Stepwise redesign of a minibinder against PTS sugar transporter subunit IIA

The target is PTS sugar transporter subunit IIA from Enterocloster; the sequence used may be one domain of it.

Target sequence: MAVLEKNQIITGEKFENKEALFKYVGKIALENGIIDSVDGFVEGLFEREHEMSTCFEDGIAIPHCRNASVKTAAIFIVRSMNAVEWDAQHNQADFIVLLAVPMGENDTHINLLSCVARKLVDETFKKKILALTDAGELYLSFNEVITK

Starting design, a 94-residue minibinder: MRKRITAKEFDEFLLSDEFFEFLKESNKKFGISEDHLIFFLLYSKYLFEAAERDGDDVYDELYEKYPKRFGISEEKWDEIFDAAEEAIEKFRER

Predicted structure:
Amino acid sequence: MAVLEKNQIITGEKFENKEALFKYVGKIALENGIIDSVDGFVEGLFEREHEMSTCFEDGIAIPHCRNASVKTAAIFIVRSMNAVEWDAQHNQADFIVLLAVPMGENDTHINLLSCVARKLVDETFKKKILALTDAGELYLSFNEVITK
Amino acid sequence: MRKRITAKEFDEFLLSDEFFEFLKESNKKFGISEDHLIFFLLYSKYLFEAAERDGDDVYDELYEKYPKRFGISEEKWDEIFDAAEEAIEKFRER
């Protein structure tokens, strides 16, 4: 369904703002061969954010994009050490589930977003991941989501 | 008298064929993207949980708040919510 490598789980970092977070993820995405342009990737994420904020409840945000810079479907988990202002309504996020999908893969996009969304409304799963700070445990939890 | 769907029933709806039909029909009928609909449904789960926990006043407060959070008109929000309620009613009648 989507690529999730261990270095796509990011913990122990602070971010000045949402743009800095997106660029940090973009560098890893480029290194992993998931995207071909950090600037294009970040622009695509902001284009989606501009349509409607991806901030959710409990400090969780689900930024996502479907654009030409993305070469393979992937998920990134960022557990930020600080809350990041996410939108014009001043909502704050410190747990980010970022989804990247290639242009023209509509079924993949909807399936991945729906799969993640269903887990995040599961209170047991949500409470578990919000309590985890270890990258390995976060990796195992989310790898289980995307392989089912 | 119609009964508000519980948070548990809503979780079951999210796993149902009616949910996936609702996503596809709403995209075609309303021109709103499927990912906006998914976020709408995530917030709707909190509406149902709030009603169960804290009562209908909290539900009403959040229902008025969420169109502004999405940056969409109240009319569009009402149309989507009405369609979701119809899909949930079909799910409950199975």
């Amino acid at each position: 369904m989507a690529v999730l490598e261990k270095n796509q789980i990011i913990t122990g970092e602070k971010f000045e703002n949402k743009e800095a977070l997106f660029k940090y993820v973009g560098k890893i995405a480029l290194e992993n061969g998931i995207i071909d342009s950090v600037d294009g990737f970040v622009e695509g994420l902001f284009e989606r954010e501009h349509e409607m904020s991806t901030c959710f409840e409990d400090g969780i945000a689900i930024p996502h994009c479907r654009n030409a810079s993305v070469k393979t479907a992937a998920i990134f988990i960022v557990r930020s050490m600080n809350a990041v202002e996410w939108d014009a309504q001043h909502n704050q996020a410190d747990f980010i589930v970022l989804l990247a999908v290639p242009m023209g893969e509509n079924d993949t996009h909807i399936n991945l977003l729906s799969c993640v969304a269903r887990k995040l409304v599961d209170e047991t799963f949500k409470k578990k991941i919000l309590a985890l700070t270890d990258a390995g445990e976060l990796y195992l939890s989310f790898n289980e989501v995307i392989t089912k | 008298m119609r009964k508000r769907i519980t948070a548990k029933e809503f979780d079951e709806f999210l796993l149902s064929d009616e949910f996936f039909e609702f996503l596809k029909e709403s995209n075609k009928k309303f021109g709103i993207s499927e990912d906006h609909l998914i976020f709408f449904l995530l917030y709707s789960k909190y509406l149902f949980e709030a009603a169960e926990r804290d009562g209908d006043d909290v539900y009403d407060e959040l229902y008025e708040k969420y169109p502004k959070r999405f940056g969409i008109s109240e009319e569009k929000w009402d149309e989507i919510f009405d369609a979701a309620e119809e899909a949930i009613e079909k799910f409950r009648e199975r």

Every structure and every binding effect described here is computed, not measured; the effects are plausible, but they remain predictions.

Step 1. The working design, meaning the best design so far, is at this point the starting design. The replacement is F70Y, in the binder's helix 4, where F70 packs against the target's M52. The change is computed to be neutral, about level with the working design, so F70 stays. In the model, Y70 keeps the contact with M52 and adds a side-chain hydrogen bond to the backbone of the target's C55, while L42 elsewhere on the binder loses its contact with the target's V121. The gain and the loss may roughly offset each other.

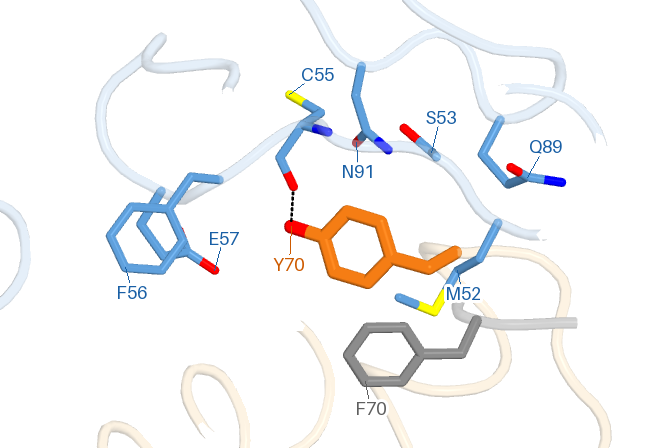
F70Y on the binder, with the old side chain in gray, the new one in orange, and target residues including M52, C55 and F56 in blue. Only one of the repeated predictions is pictured each time, with dashes for its possible hydrogen bonds; the text follows the consensus of the predictions, so the two can differ.

Step 2. The replacement is L23F, in helix 2 of the binder. L23 sits at the edge of the interface, with only a glancing contact to the target's S114. L23F is predicted to bind worse than the working design, and L23 is kept. The model does not settle on a reliable placement for F23, so its contacts cannot be read. A plausible reason is size: the larger ring may not fit easily where leucine makes so light a contact.

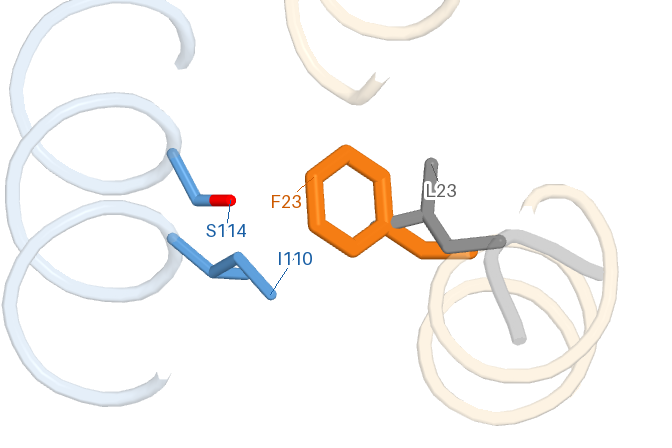
L23F on the binder, beside I110 and S114 of the target.

Step 3. The replacement is D35N, in helix 3. D35 is a busy residue: it forms a salt bridge with the target's R48, hydrogen-bonds to the target's H64 and H109, and packs against H64 and L113. The variant comes out behind in the prediction, and D35 remains. No trustworthy position emerges for N35. Asparagine is close to aspartate in size but carries no charge, so the likely cost is the salt bridge with R48.

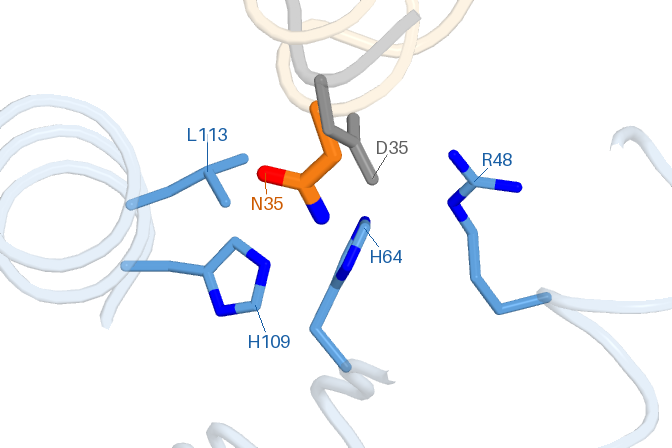
D35N on the binder, with the target's R48, H64, H109 and L113.

Step 4. The replacement is R69F, in helix 4, where the side chain of R69 hydrogen-bonds to the backbone of the target's F56. This is computed to be unfavorable, so R69 stays in the working design. The pose of F69 is uncertain. One inference is that phenylalanine, having no polar group on its side chain, cannot replace the hydrogen bond that arginine makes.

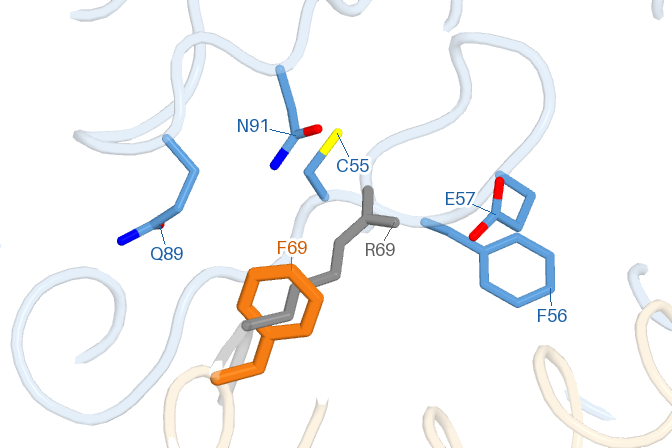
R69F on the binder, laid onto the earlier design's pose, near C55, F56 and E57 of the target.

Step 5. The replacement is Y43F, in helix 3. Y43 packs against the target's F56 and E57, and its side chain hydrogen-bonds to the backbone of the target's C55. Y43F comes out ahead in the prediction and is carried forward, so the working design now has F43. The new side chain still packs on F56 but no longer touches E57 or bonds to C55. The two residues differ only by a hydroxyl group, so the prediction seems to value the greasy ring against F56 above the lost hydrogen bond.

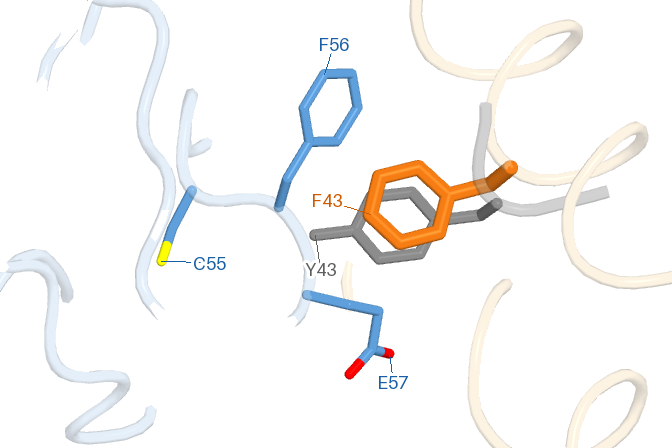
Y43F on the binder, with the target's C55, F56 and E57.

Step 6. The replacement is L23K, back in helix 2, where L23 now lightly brushes the target's I110. The variant is predicted to bind much worse, and L23 stays. K23 has no dependable placement in the model. Lysine is longer than leucine and charged, and a charge is probably a poor neighbor for a greasy residue such as I110.

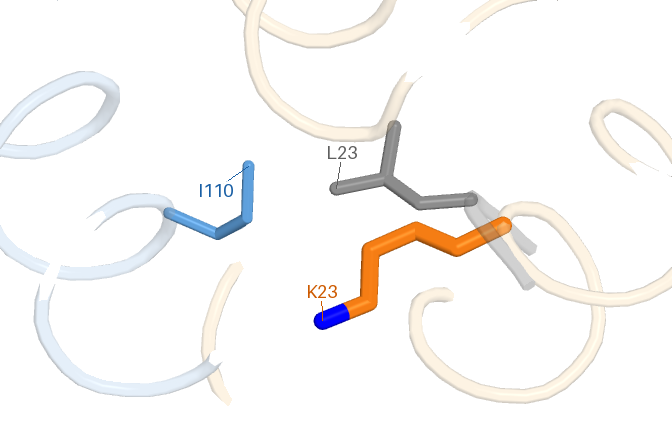
L23K on the binder, laid onto the earlier design's pose, next to the target's I110.

Step 7. The replacement is F70H, in helix 4, where F70 packs against the target's M52. It falls far behind the working design in the prediction, and F70 is retained. The model gives no clear position for H70. Histidine is also aromatic, but it is smaller and more polar than phenylalanine, so it is probably a weaker partner for the greasy side chain of M52.

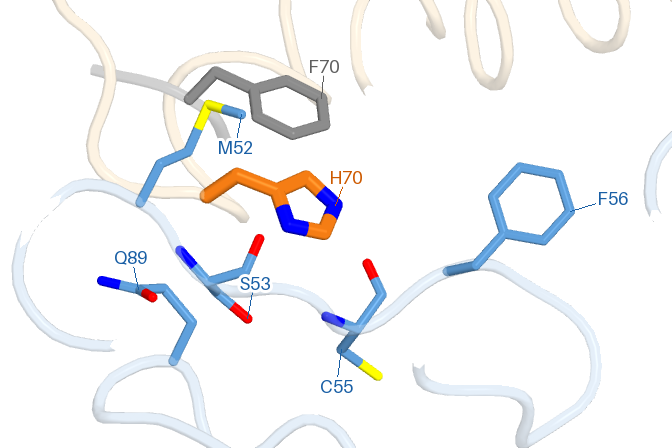
F70H on the binder, near M52, C55 and F56 of the target.

Step 8. The replacement is R69Q, in helix 4. In the current working design, R69 forms a salt bridge with the target's E57. R69Q is computed to be strongly favorable and is carried forward, joining Y43F. The side chain of Q69 hydrogen-bonds to the backbone of the target's C55 instead. Other contacts shift too: the binder's F10 now packs on the target's V121, D11 forms a salt bridge with R118, and F39 reaches I62, while F39 lets go of F56 and L42 of V121. Glutamine can hydrogen-bond without carrying a charge, which may suit this spot, but the contacts gained in helix 1 could matter as much.

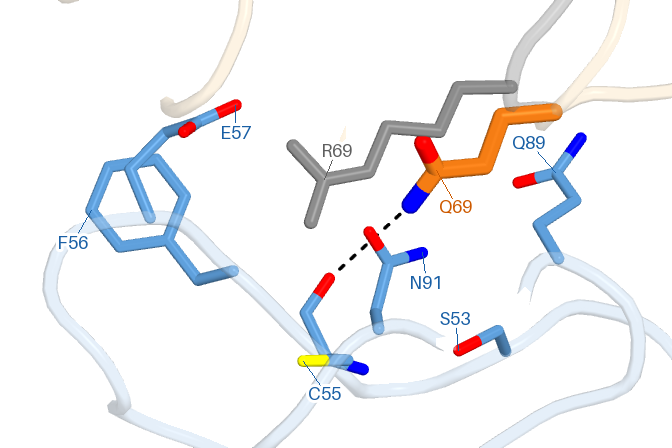
R69Q on the binder, with C55, F56 and E57 among the target residues shown.

Step 9. The replacement is L62K, in helix 4, where L62 makes only slight contact with the target's E57. The variant is predicted to bind far worse, and L62 stays. This happens even though K62 forms a salt bridge with E57 and the binder's F20 gains a contact with I110. Against those gains, F10 loses V121, D35 loses its packing on L113, and Y66 no longer packs on E57. The new charge pair apparently does not make up for what goes missing, though the contacts alone hardly explain so large a drop.

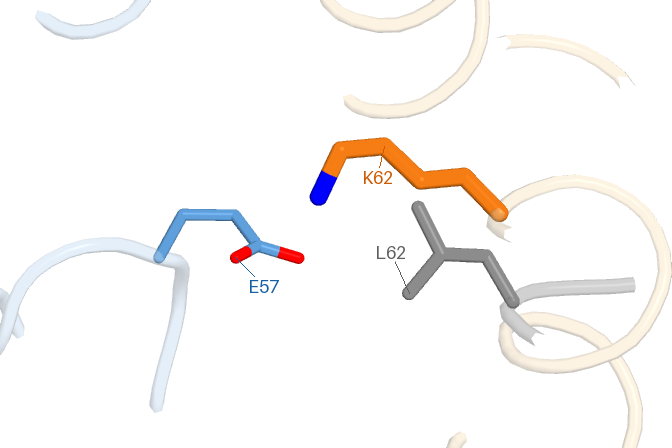
L62K on the binder, facing the target's E57.

Step 10. The replacement is Y46A, in helix 3, where Y46 packs against the target's F56 and E57. It is computed to be highly unfavorable, so Y46 remains. A46 keeps no more than a faint contact with E57. Elsewhere, F10 loses V121, K65 loses a salt bridge with E57, and Y66 loses its packing on E57. The simplest inference is size: alanine is too small to cover the surface that tyrosine covers.

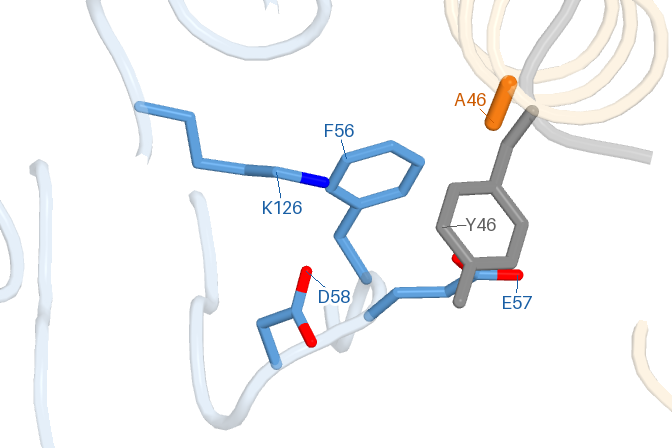
Y46A on the binder, with the target's F56, E57, D58 and K126.

Step 11. The replacement is F70Y, the same change as in step 1, now made in a working design that carries Y43F and R69Q. F70 still packs on the target's M52. Here the variant comes out far behind in the prediction, and F70 is kept. Y70 packs on the target's F56 rather than M52, and the binder's I72 touches M52 instead. F10 loses V121, D11 loses its salt bridge with R118, and D35 loses its hydrogen bond to H109. The added hydroxyl makes this side chain more polar and slightly larger, which may fit the later design less well; the effect of a replacement can depend on its surroundings.

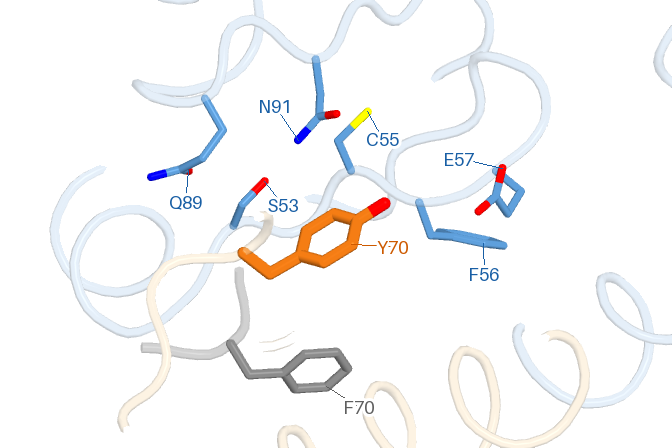
F70Y on the binder, with the old binder laid onto the new pose, near C55, F56 and E57 of the target.

Step 12. The replacement is F39Y, in helix 3. F39 sits in a largely greasy patch of the target, packing on M52, T54, I62, H64 and L113. The variant is predicted to bind far worse, and F39 stays in place. Y39 holds on to M52, T54 and I62 and gains a side-chain hydrogen bond to the backbone of T54, but it loses H64 and L113. L14 gains a backbone hydrogen bond to R118, while the salt bridges from D11 to R118 and from K65 to E57 disappear, as does F10's contact with V121. Probably the extra polar group is poorly suited to this patch.

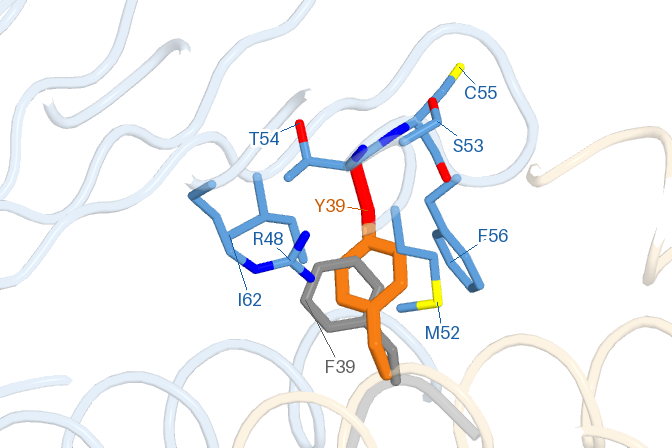
F39Y on the binder, with M52, T54 and I62 among the target residues shown.

Step 13. The replacement is L15F, in helix 1, where L15 packs on the target's R118. It is computed to be strongly unfavorable, so L15 is retained. F15 also packs on R118, and nearby L14 and F20 make new contacts with that arginine, while L42 regains V121. In exchange, D11 loses its salt bridge with R118, F10 loses V121, and L14 gives up its earlier packing on R118. The bulkier ring may disturb how helix 1 sits, although the contact changes are mixed and do not settle the matter.

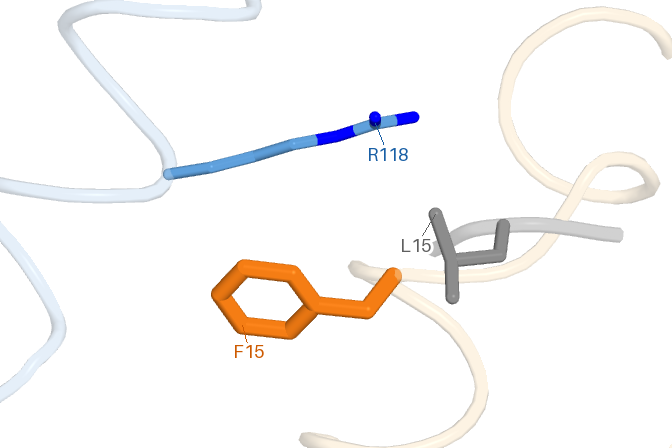
L15F on the binder, with the old binder laid onto the new pose, at the target's R118.

Step 14. The replacement is K68S, in helix 4, where K68 has no lasting contact with the target. The variant falls far behind in the prediction, and K68 stays. S68 has no reliable placement either. Nothing in the contacts explains this result, so it is best left as an open question.

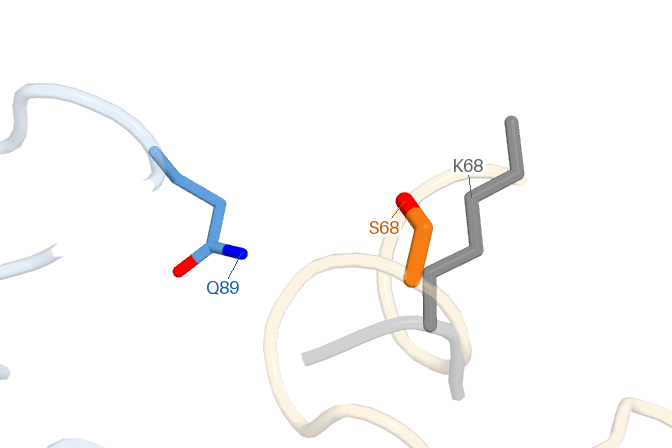
K68S on the binder, near the target's Q89.

Step 15. The replacement is F70A, in helix 4, where F70 packs on the target's M52. It is predicted to bind much worse, and F70 is kept. A70 still touches M52, and L42 regains V121, but F10 loses V121. Alanine offers far less surface than phenylalanine, so the remaining contact with M52 is probably much thinner.

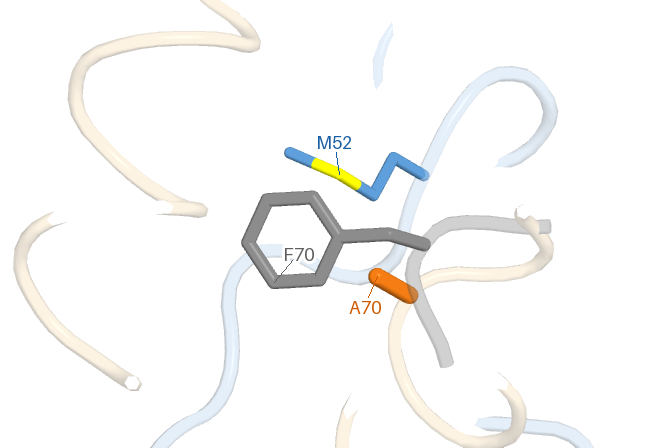
F70A on the binder, beside the target's M52.

Step 16. The replacement is E49M, in helix 3. E49 lies close to the target's E123, and both carry a negative charge. E49M comes out ahead in the prediction and is carried forward, joining Y43F and R69Q. M49 packs on the target's V121 and E123, and F10 gains a contact with R118. Two effects probably work together here: the repulsion between like charges is gone, and a flexible, greasy side chain covers V121.

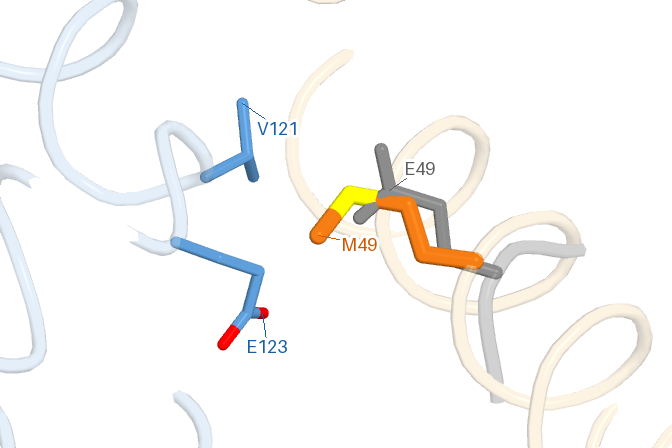
E49M on the binder, with V121 and E123 of the target.

Step 17. The replacement is F39S, in helix 3, where F39 packs on the target's M52, T54, I62, H64 and L113. The change is computed to be highly unfavorable, and F39 remains. The model finds no convincing position for S39. Serine is small and polar, so it likely cannot fill the space that the phenylalanine ring occupies.

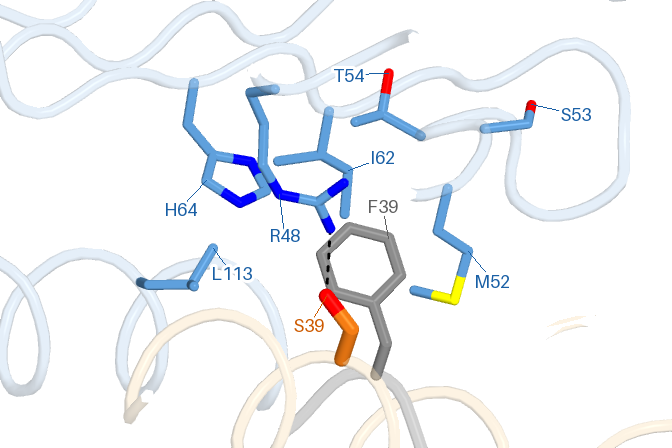
F39S on the binder, with the target's M52, T54, I62, H64 and L113 among those shown.

Step 18. The replacement is Y46A, repeated from step 10 in a working design that now includes E49M. Y46 packs on the target's F56 and E57. The variant is again predicted to bind far worse, and Y46 stays. A46 touches F56 but not E57, F10 and D11 lose their contacts with R118, and L14 loses S114. As before, the loss of a large aromatic side chain is the likeliest reason.

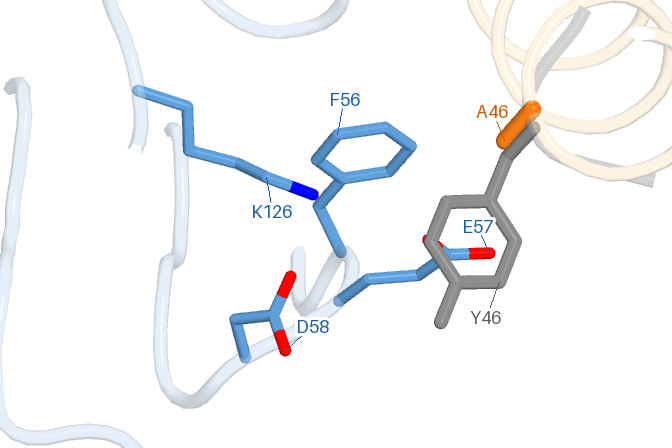
Y46A on the binder, in the design carrying E49M, with the target's F56, E57, D58 and K126.

The best design overall is the one reached at step 16: the starting design with Y43F, R69Q and E49M. It is predicted to bind far better than the start.

Final design: MRKRITAKEFDEFLLSDEFFEFLKESNKKFGISEDHLIFFLLFSKYLFMAAERDGDDVYDELYEKYPKQFGISEEKWDEIFDAAEEAIEKFRER

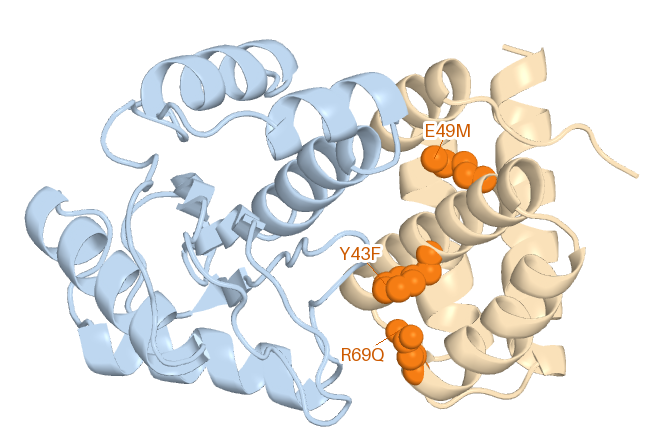
The whole final complex, with the target in pale blue, the binder in pale orange, and the side chains that differ from the start as orange spheres.

What this target wants from a binder, as far as the predictions go, is a helix 3 that combines greasy aromatic rings with one well-placed negative charge. F39 carries the patch around M52, I62 and L113, and both a more polar ring and a small side chain are computed to do far worse there. At position 43, phenylalanine is favored over tyrosine against F56. Position 46 favors a large aromatic side chain over alanine in both designs tested. D35 should keep its charge for R48.

Helix 4 adds F70 against M52. Histidine and alanine are both predicted to be much worse there, while tyrosine is neutral in the starting design and much worse later. At position 69, glutamine does best and phenylalanine does poorly, which suggests a polar but uncharged side chain, though the two were tried in different designs. Near E123, the predictions favor a greasy residue such as M49 over a negative charge.

At the edges, the predictions favor leaving the leucines at 15, 23 and 62 alone: every larger or charged replacement tried there comes out behind. A new hydrogen bond or salt bridge is not enough by itself, as F39Y and L62K show. K68 is also best kept, for reasons the contacts do not reveal.